Edits to a minibinder against an (S)-ureidoglycine aminohydrolase cupin domain-containing protein

The target was an (S)-ureidoglycine aminohydrolase cupin domain-containing protein from Actinomycetes, or possibly one domain of it.

Target sequence: MSFAETEAVDSDRIQWPAFVAVPQAKVLSGAPETSTHVLRDTPKAQMGLWRVTPGAFSTDHAGYVEFVHIIGGSGRLVSEHGAVTELRSGSTALLPEGWRGRWEIDATLTKSFTIIRD

Starting binder sequence: GYTIEIILVENDPVYNNFYGDPDKVVLYRLKVTNEEGDTLSDILIVAKEDAQDPAYVRRQARAVVEARLAQ

Co-folded model of the target and the binder:
């Protein structure tokens, strides 16, 4: 593959890396596991596909903003202030810098993501 | 040809939120540069006990990159 060419991926046709556990300190229920297919990872930005199995876990978006599009699965984001955002195939969400809350995953969820760091 | 820079990731909220449990795995960022200066990037996740062997980490990094380039 040329480094200077289009990289097009279909989430149902790639070979995903093996699932790894969400950090135990962040797990709120279940035993969620994640897998990431990286497209770019530079000091400024990360882009790729990510999936997670059912469960709940917390995230803290200190120092970065995240733009997500849900490809499949279902669940929700619950902010530390109690705001609930339902996620399903086709959902698009922006998690602003400093967002704190949790992901509650009902069915294995796949997202495309772009993360931009300060 | 290409070169691979293997960069240890520590205390990074992006990786800690989404890429694995730092109590069980070690995360590396891979920066791959070809002879023309173009770059690609990837990650490598290695069990903590295996990460103590630098030769193993280098072999795994090459395997990840070669699989990426064969696509």
């Amino acid at each position: 593959m040329s480094f200077a060419e289009t990289e097009a991926v279909d989430s149902d046709r790639i070979q995903w890396p093996a699932f790894v556990a969400v950090p135990q300190a962040k797990v709120l229920s279940g035993a969620p596991e994640t897998s990431t297919h990286v497209l770019r990872d530079t000091p400024k930005a990360q882009m790729g596909l990510w999936r997670v199995t059912p469960g709940a876990f917390s995230t803290d978006h200190a120092g970065y903003v995240e733009f997500v599009h849900i490809i499949g699965g279902s669940g929700r984001l619950v902010s530390e202030h109690g705001a609930v955002t339902e996620l399903r195939s086709g959902s698009t969400a922006l998690l602003p810098e400093g967002w704190r809350g949790r992901w509650e995953i009902d069915a294995t969820l796949t997202k495309s993501f772009t993360i931009i760091r300060d | 040809g290409y070169t691979i820079e293997i960069i240890l990731v520590e205390n990074d909220p992006v990786y800690n939120n989404f890429y694995g449990d730092p109590d069980k795995v070690v995360l590396y960022r891979l920066k791959v540069t070809n002879e023309e200066g173009d770059t690609l990037s990837d990650i490598l996740i290695v069990a903590k006990e295996d990460a103590q062997d630098p030769a193993y980490v280098r072999r795994q990094a090459r395997a990840v990159v070669e699989a990426r380039l064969a696509q």

Every structure and reported effect came from a computational prediction of the interface, not from measurement.

Trial 1. D21P+L69Y ranked lower than the starting design. In a binder loop, Asp21 had packed against target Pro23 and hydrogen-bonded to the backbones of target Ala21 and Gln24, while Leu69, in the binder's third helix, had rested on target Phe3. The variant could not be placed reliably on the target. Proline has no amide hydrogen and restricts the main chain, so it may have disrupted the loop's backbone bonding, although the two edits were not separated.

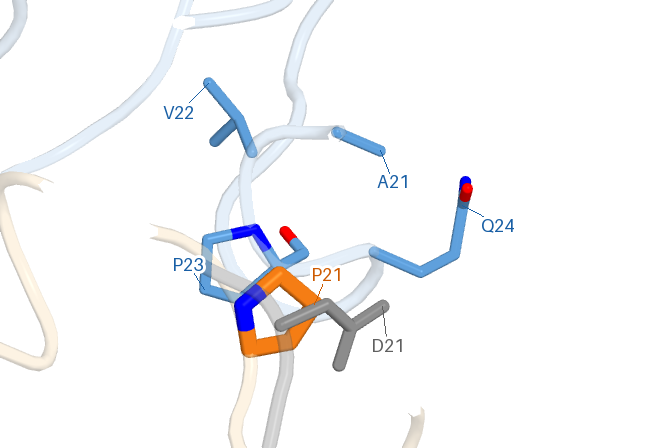
D21P laid onto the earlier pose beside target Ala21, Pro23 and Gln24, with the old side chain gray, the new one orange and target residues blue. Throughout, dashed lines are the polar contacts of just the one model drawn; the text goes by what most predictions agree on, which may be fewer bonds.

Trial 2. R68F was predicted to be deleterious. Binder Arg68, in the third helix, had formed a salt bridge with target Glu7 and hydrogen bonds to the backbones of target Val38 and Leu39. No dependable binding geometry emerged with phenylalanine, which can make neither kind of interaction. Losing them probably outweighed any relief of repulsion from nearby target Arg40.

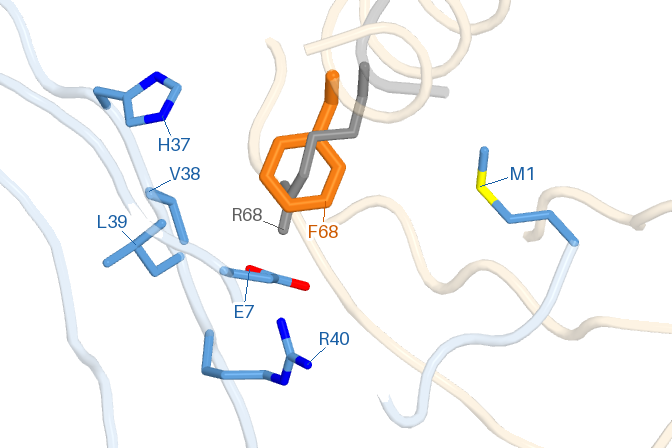
R68F with target Glu7, Val38, Leu39 and Arg40.

Trial 3. V32L left predicted affinity about the same, and the starting design was retained. On the binder's second strand, valine and leucine both lay against target Phe3. This hydrophobic contact apparently had room for an extra carbon but gained little from it.

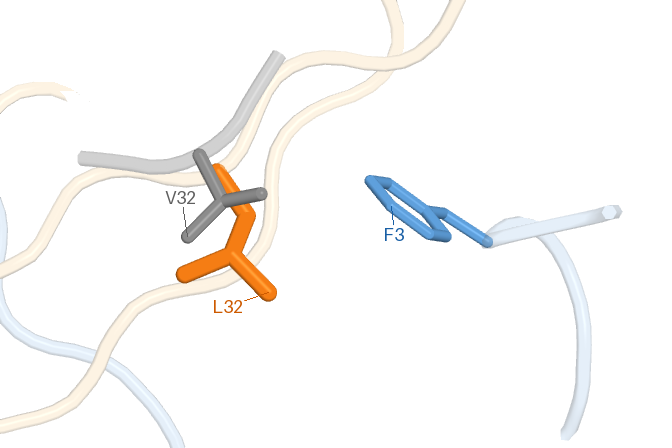
V32L beside target Phe3.

Trial 4. With D12E+Y19H, predicted affinity decreased sharply. Both positions lay in binder loops flanking the first helix: Asp12 had formed a salt bridge with target Arg117, and Tyr19 had leaned on target Thr36. The variant's placement was too uncertain to assign contacts. Glutamate kept the charge but lengthened its reach, while histidine offered a smaller, more polar ring, and either could have spoiled the fit.

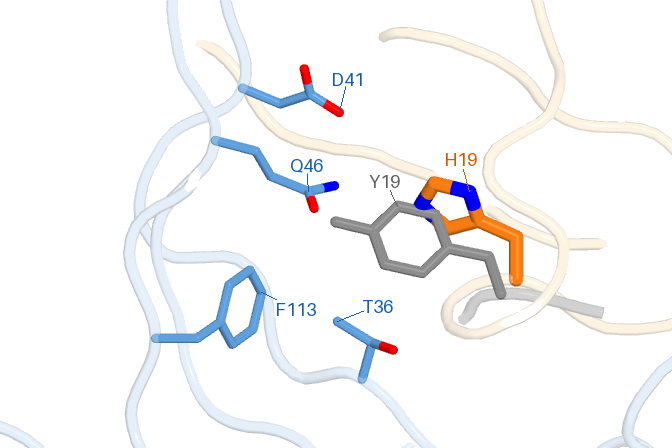
Y19H with target Thr36, Asp41, Gln46 and Phe113.

Trial 5. D42N+L69R was predicted to be neutral and was not kept. Binder position 42, on the third strand, only grazed target Val38 as either aspartate or asparagine. Binder Arg69 packed against target Met1, whereas leucine had met target Phe3. Neither the charge at 42 nor the leucine at 69 seemed essential.

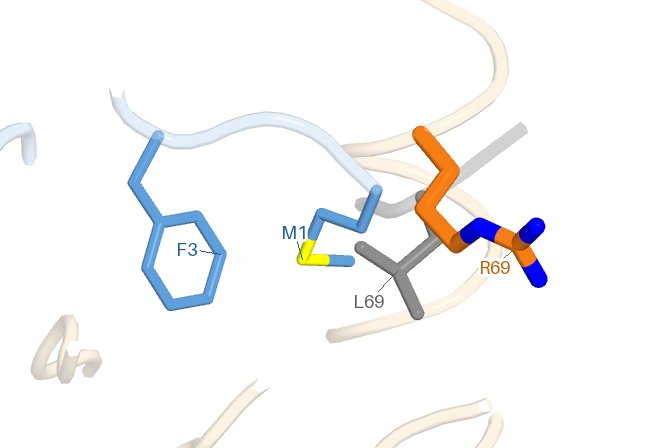
L69R near target Met1 and Phe3.

Trial 6. D38E ranked higher and became the best design so far. On the binder's third strand, Glu38 preserved aspartate's packing against target Phe3 and added a hydrogen bond to that residue's backbone. The extra methylene plausibly brought the carboxylate within reach of the target's N-terminal main chain.

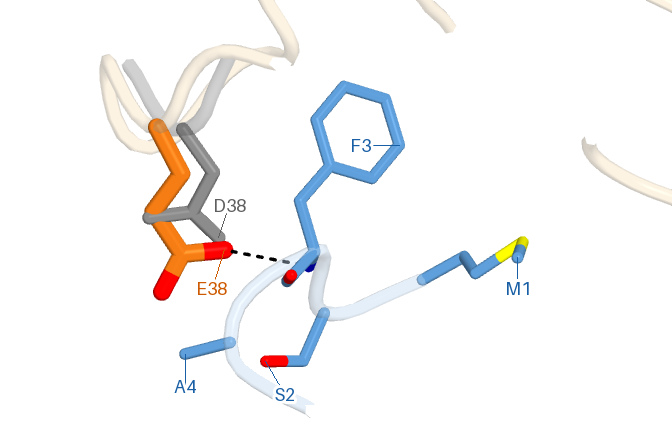
D38E with target Met1, Ser2, Phe3 and Ala4.

Trial 7. N16Y+S41Y ranked far lower than the best design so far. Binder Asn16, in the first helix, had only brushed target Pro23 and Lys26. Binder Ser41, on the third strand, had sat against target Asp41 and hydrogen-bonded to its backbone. The variant yielded no trustworthy complex. A bulky ring in serine's close polar contact seemed the likelier cause, though the other tyrosine may have contributed.

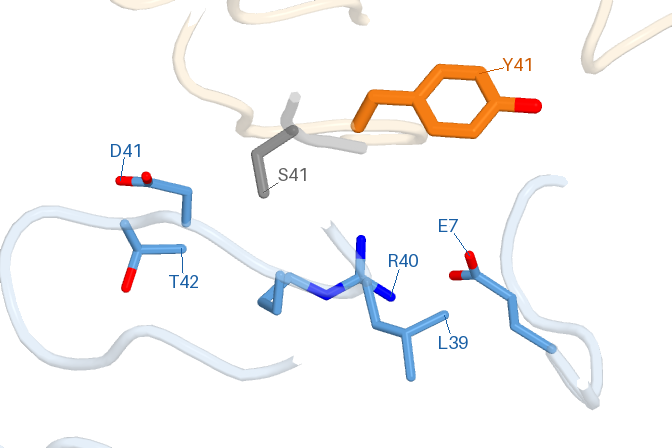
S41Y laid onto the earlier pose near target Arg40, Asp41 and Thr42.

Trial 8. V14W decreased predicted affinity. In the binder's first helix, Val14 had fitted against target Tyr64, Ile115 and Arg117. Tryptophan kept the first two and reached target Gln46 and Phe113, but binder Phe18, a turn away, lost its contacts with target Glu66 and Ile115. The large indole appeared to gain its packing at a neighbour's expense.

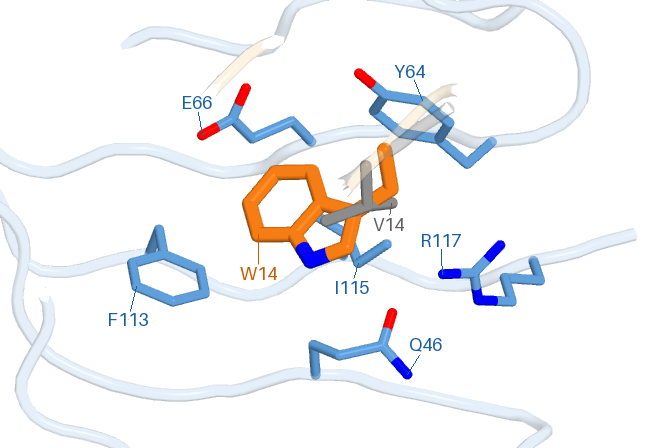
V14W among target Gln46, Tyr64, Phe113, Ile115 and Arg117.

Trial 9. N16L+F18L, both in the binder's first helix, was predicted to be deleterious. Position 16 stayed peripheral. Binder Phe18 had nestled among target Trp50, Thr59, His61, Tyr64, Glu66, Trp103 and Ile115, whereas leucine packed only against target Phe113, and its backbone bonding moved from target Thr34 and Trp50 to Thr36. Binder Asn17 and Asp21 also lost hydrogen bonds, while binder Tyr15 and Tyr19 gained contacts. Leucine probably filled this aromatic-rich pocket less well, but it was not tested alone.

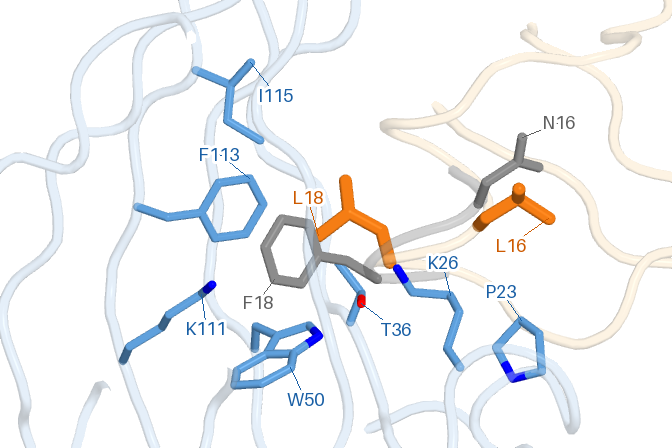
N16L+F18L with target Pro23, Lys26, Thr36, Trp50 and Phe113.

Trial 10. N17H+T39M ranked lower. In the binder's first helix, Asn17 had hydrogen-bonded to target Lys26, Tyr64 and the backbone of Asp60. Histidine retained only the last of these bonds, and adjacent binder Phe18 lost some pocket contacts. Binder position 39, on the third strand, made little contact before or after. This suggested that the compact amide suited its polar partners better than a ring did.

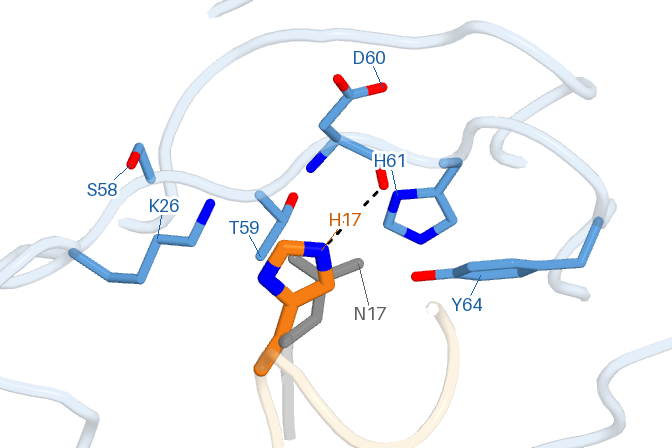
N17H with target Lys26, Thr59, Asp60 and Tyr64.

Trial 11. For I43M the ranking was essentially unchanged, and the edit was not carried forward. On the binder's third strand, methionine kept isoleucine's contact with target Val38 and exchanged target Asp41 for Thr36. Binder Tyr19 gained contacts with target Gln46 and Trp50, while binder Phe18 lost target Ile115. The gains and losses may have cancelled.

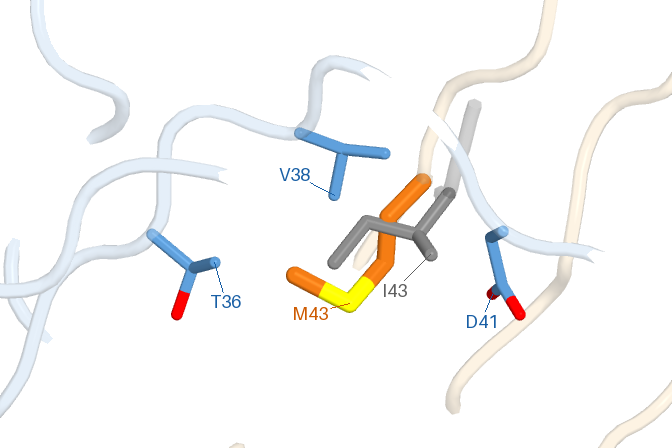
I43M beside target Thr36, Val38 and Asp41.

Trial 12. Predicted affinity decreased with N17S+L40Y. Binder Asn17 had bonded to target Lys26, Asp60 and Tyr64, and binder Leu40, on the third strand, had packed against target Phe3. The new contacts could not be read because the binder's position was uncertain. Serine may have been too short to span asparagine's partners, or tyrosine may have fitted poorly in leucine's place.

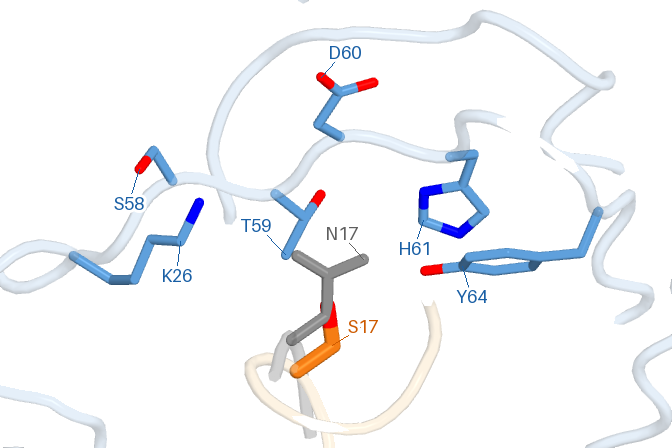
N17S with target Lys26, Thr59, Asp60 and Tyr64.

Trial 13. S41K+L69S was predicted to be strongly deleterious. The edits replaced the binder serine bonded to the backbone of target Asp41 and the leucine resting on target Phe3, and no reliable arrangement resulted. Position 69 had tolerated arginine, so suspicion fell more on binder Lys41, a long cation close to target Arg40. A cost from shrinking position 69 remained possible.

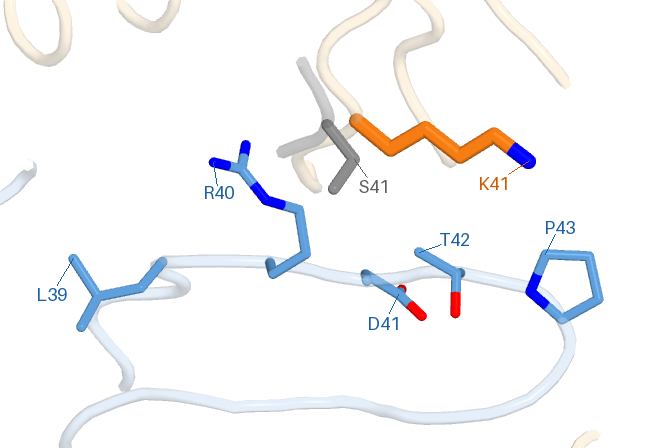
S41K near target Leu39, Arg40, Asp41 and Thr42.

Trial 14. N34D+L40R increased predicted affinity, and both edits joined D38E in the best design so far. Binder Arg40 still packed against target Phe3 and added a salt bridge with target Glu7, a dual role suited to its aliphatic stem and charged tip. On the second strand, binder Asp34 stayed against target Phe3 and bonded to its backbone, whereas asparagine had bonded to that of target Met1. Binder Tyr19 gained a hydrogen bond to target Gln46, although binder Val14 and Phe18 shed some contacts. The salt bridge was a plausible source of the gain, but neither edit was isolated.

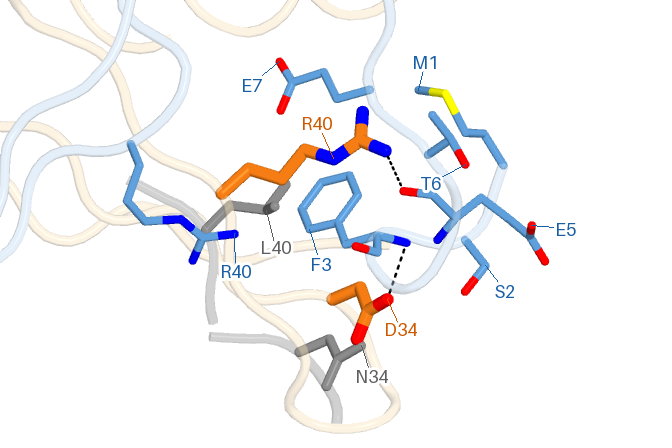
N34D+L40R with target Met1, Phe3, Glu5 and Glu7.

Trial 15. Y15N+R29K ranked far lower. Both binder residues had engaged target Asp41, Tyr15 by a hydrogen bond from the first helix and Arg29 by a salt bridge from the second strand. The variant had no well-defined placement. Asparagine is much shorter than tyrosine, and lysine lacks arginine's broad hydrogen-bonding head, so the pair may have loosened the hold on this carboxylate despite conserving charge.

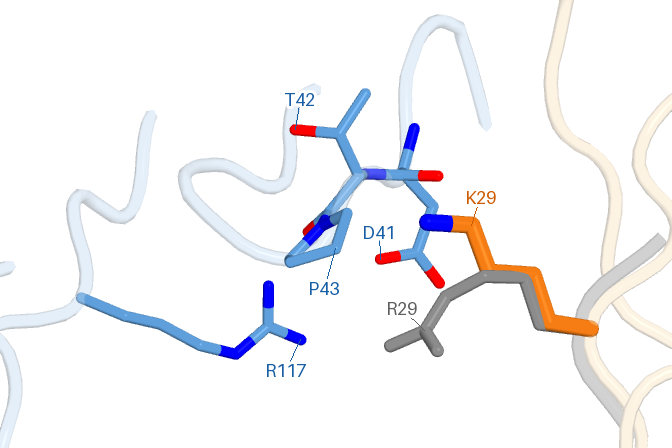
R29K laid onto the earlier pose with target Asp41, Thr42, Pro43 and Arg117.

Trial 16. L27G+E38D was predicted to be beneficial and gave the new best design so far. Binder position 27, on the second strand, had no consistent target contact as leucine or glycine. Binder position 38 returned to aspartate and still packed against target Phe3 and Ala4. Glutamate's hydrogen bond from trial 6 was already absent, so its length may no longer have helped. Elsewhere, binder Arg29 gained packing with target Thr42 and Pro43, while binder Phe18 and Asp21 lost contacts. Contacts at the edited positions did not explain the improvement.

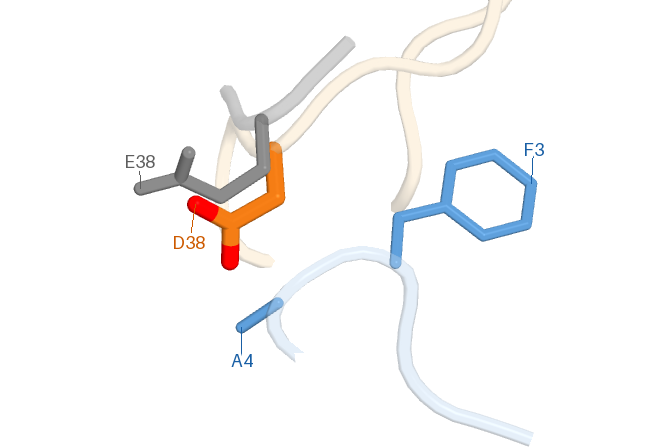
E38D beside target Phe3 and Ala4.

Trial 17. V14W, repeated in this newer background, greatly decreased predicted affinity. Tryptophan kept valine's contacts with target Tyr64 and Ile115 and added target Gln46 and Arg117. However, binder Pro13 lost target Tyr64, binder Asn17 lost its bond to target Asp60, and binder Tyr19 lost target Thr36. As in trial 8, the extra bulk seemed to unsettle the residues around it.

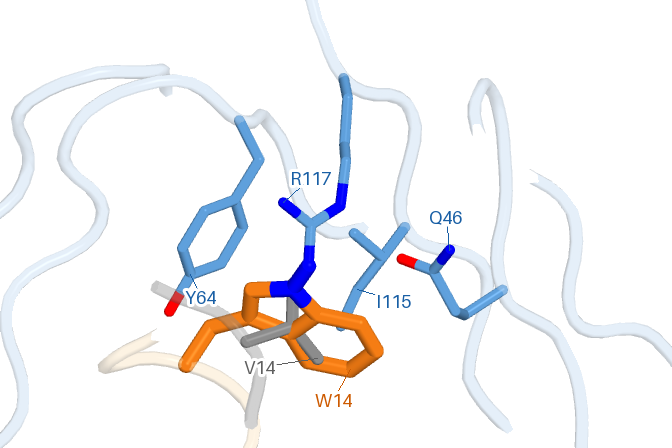
V14W with target Gln46, Tyr64, Ile115 and Arg117.

Trial 18. T39S+I43Y, both on the binder's third strand, was predicted to be strongly deleterious. Binder Thr39 had scarcely reached the target, whereas Ile43 had packed against target Val38. No convincing complex was obtained. Since flexible methionine had been tolerated at 43, a rigid aromatic ring may have been too bulky there, though losing the strand-favoring threonine could also have mattered.

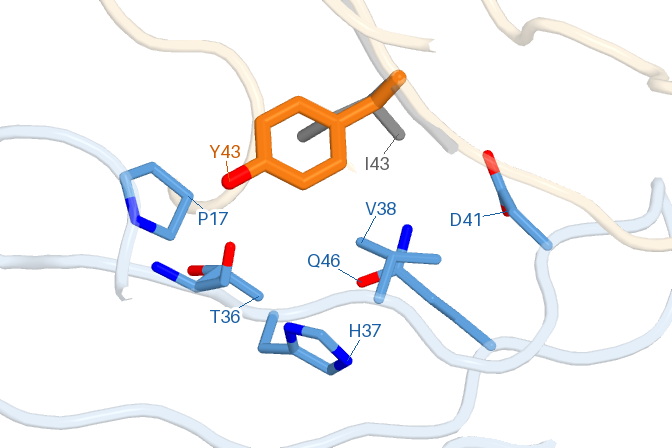
I43Y laid onto the earlier pose near target Thr36, Val38 and Asp41.

Trial 19. R40L+S41A ranked far lower than the best design so far. Binder Arg40 had packed against target Phe3, paired with target Glu7 and bonded to the backbones of target Ser2 and Glu5, while binder Ser41 had bonded to the backbone of target Asp41. The variant's binding mode was unresolved, but neither new side chain can form such polar interactions. Earlier designs had accommodated leucine at 40, which hinted that losing serine's hydroxyl contributed as well.

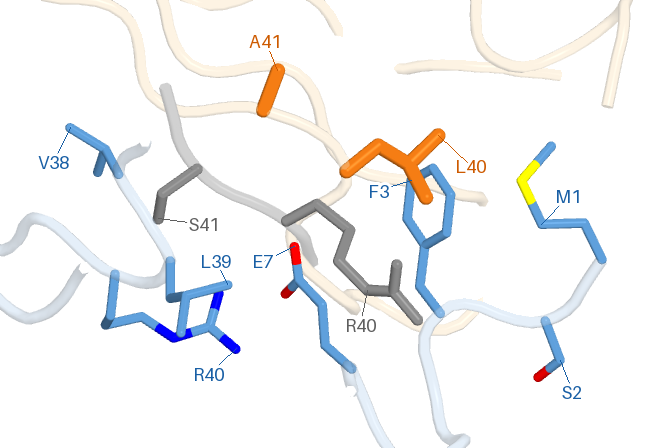
R40L+S41A laid onto the earlier pose with target Ser2, Phe3, Glu7 and Arg40.

The best design overall came from trial 16 and ranked far higher than the start, with a confidently predicted interface. It carried L27G+N34D+L40R, position 38 having reverted to its original aspartate.

Final binder sequence: GYTIEIILVENDPVYNNFYGDPDKVVGYRLKVTDEEGDTRSDILIVAKEDAQDPAYVRRQARAVVEARLAQ

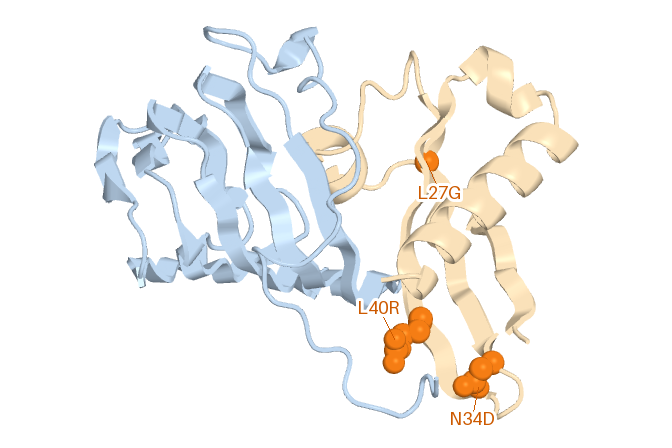
The whole final complex, with the target pale blue, the binder pale orange and the side chains that differ from the start as orange spheres.

The predictions favor a binder that engages three parts of this target. At the target's N-terminus, they favor packing around Phe3 combined with polar bonds to the backbone and to Glu7. Binder Val32, Asp34, Asp38, Arg40 and Leu69 surrounded the ring, and arginines at binder positions 40 and 68 paired with the glutamate. Binder position 32 also accepted leucine and 69 arginine, while either acidic residue served at 38.

Around target Trp50 and Tyr64, they favor a binder helix with a compact hydrophobic residue at 14, asparagine at 17 and phenylalanine at 18, flanked by Asp12 and Tyr19. Around target Val38 and Asp41, they favor binder Tyr15 and Arg29 to hold the carboxylate, a small hydroxyl side chain at binder position 41, and isoleucine or methionine at 43.

The clearest things to avoid are tryptophan at binder position 14 and phenylalanine in place of Arg68, each tested alone. Paired edits argue, less directly, against replacing binder Ser41 or Asn17, shrinking Phe18, and introducing tyrosine at 43 or proline at 21. Overall, the predictions favor keeping well-placed hydrogen bonds and salt bridges over adding bulk.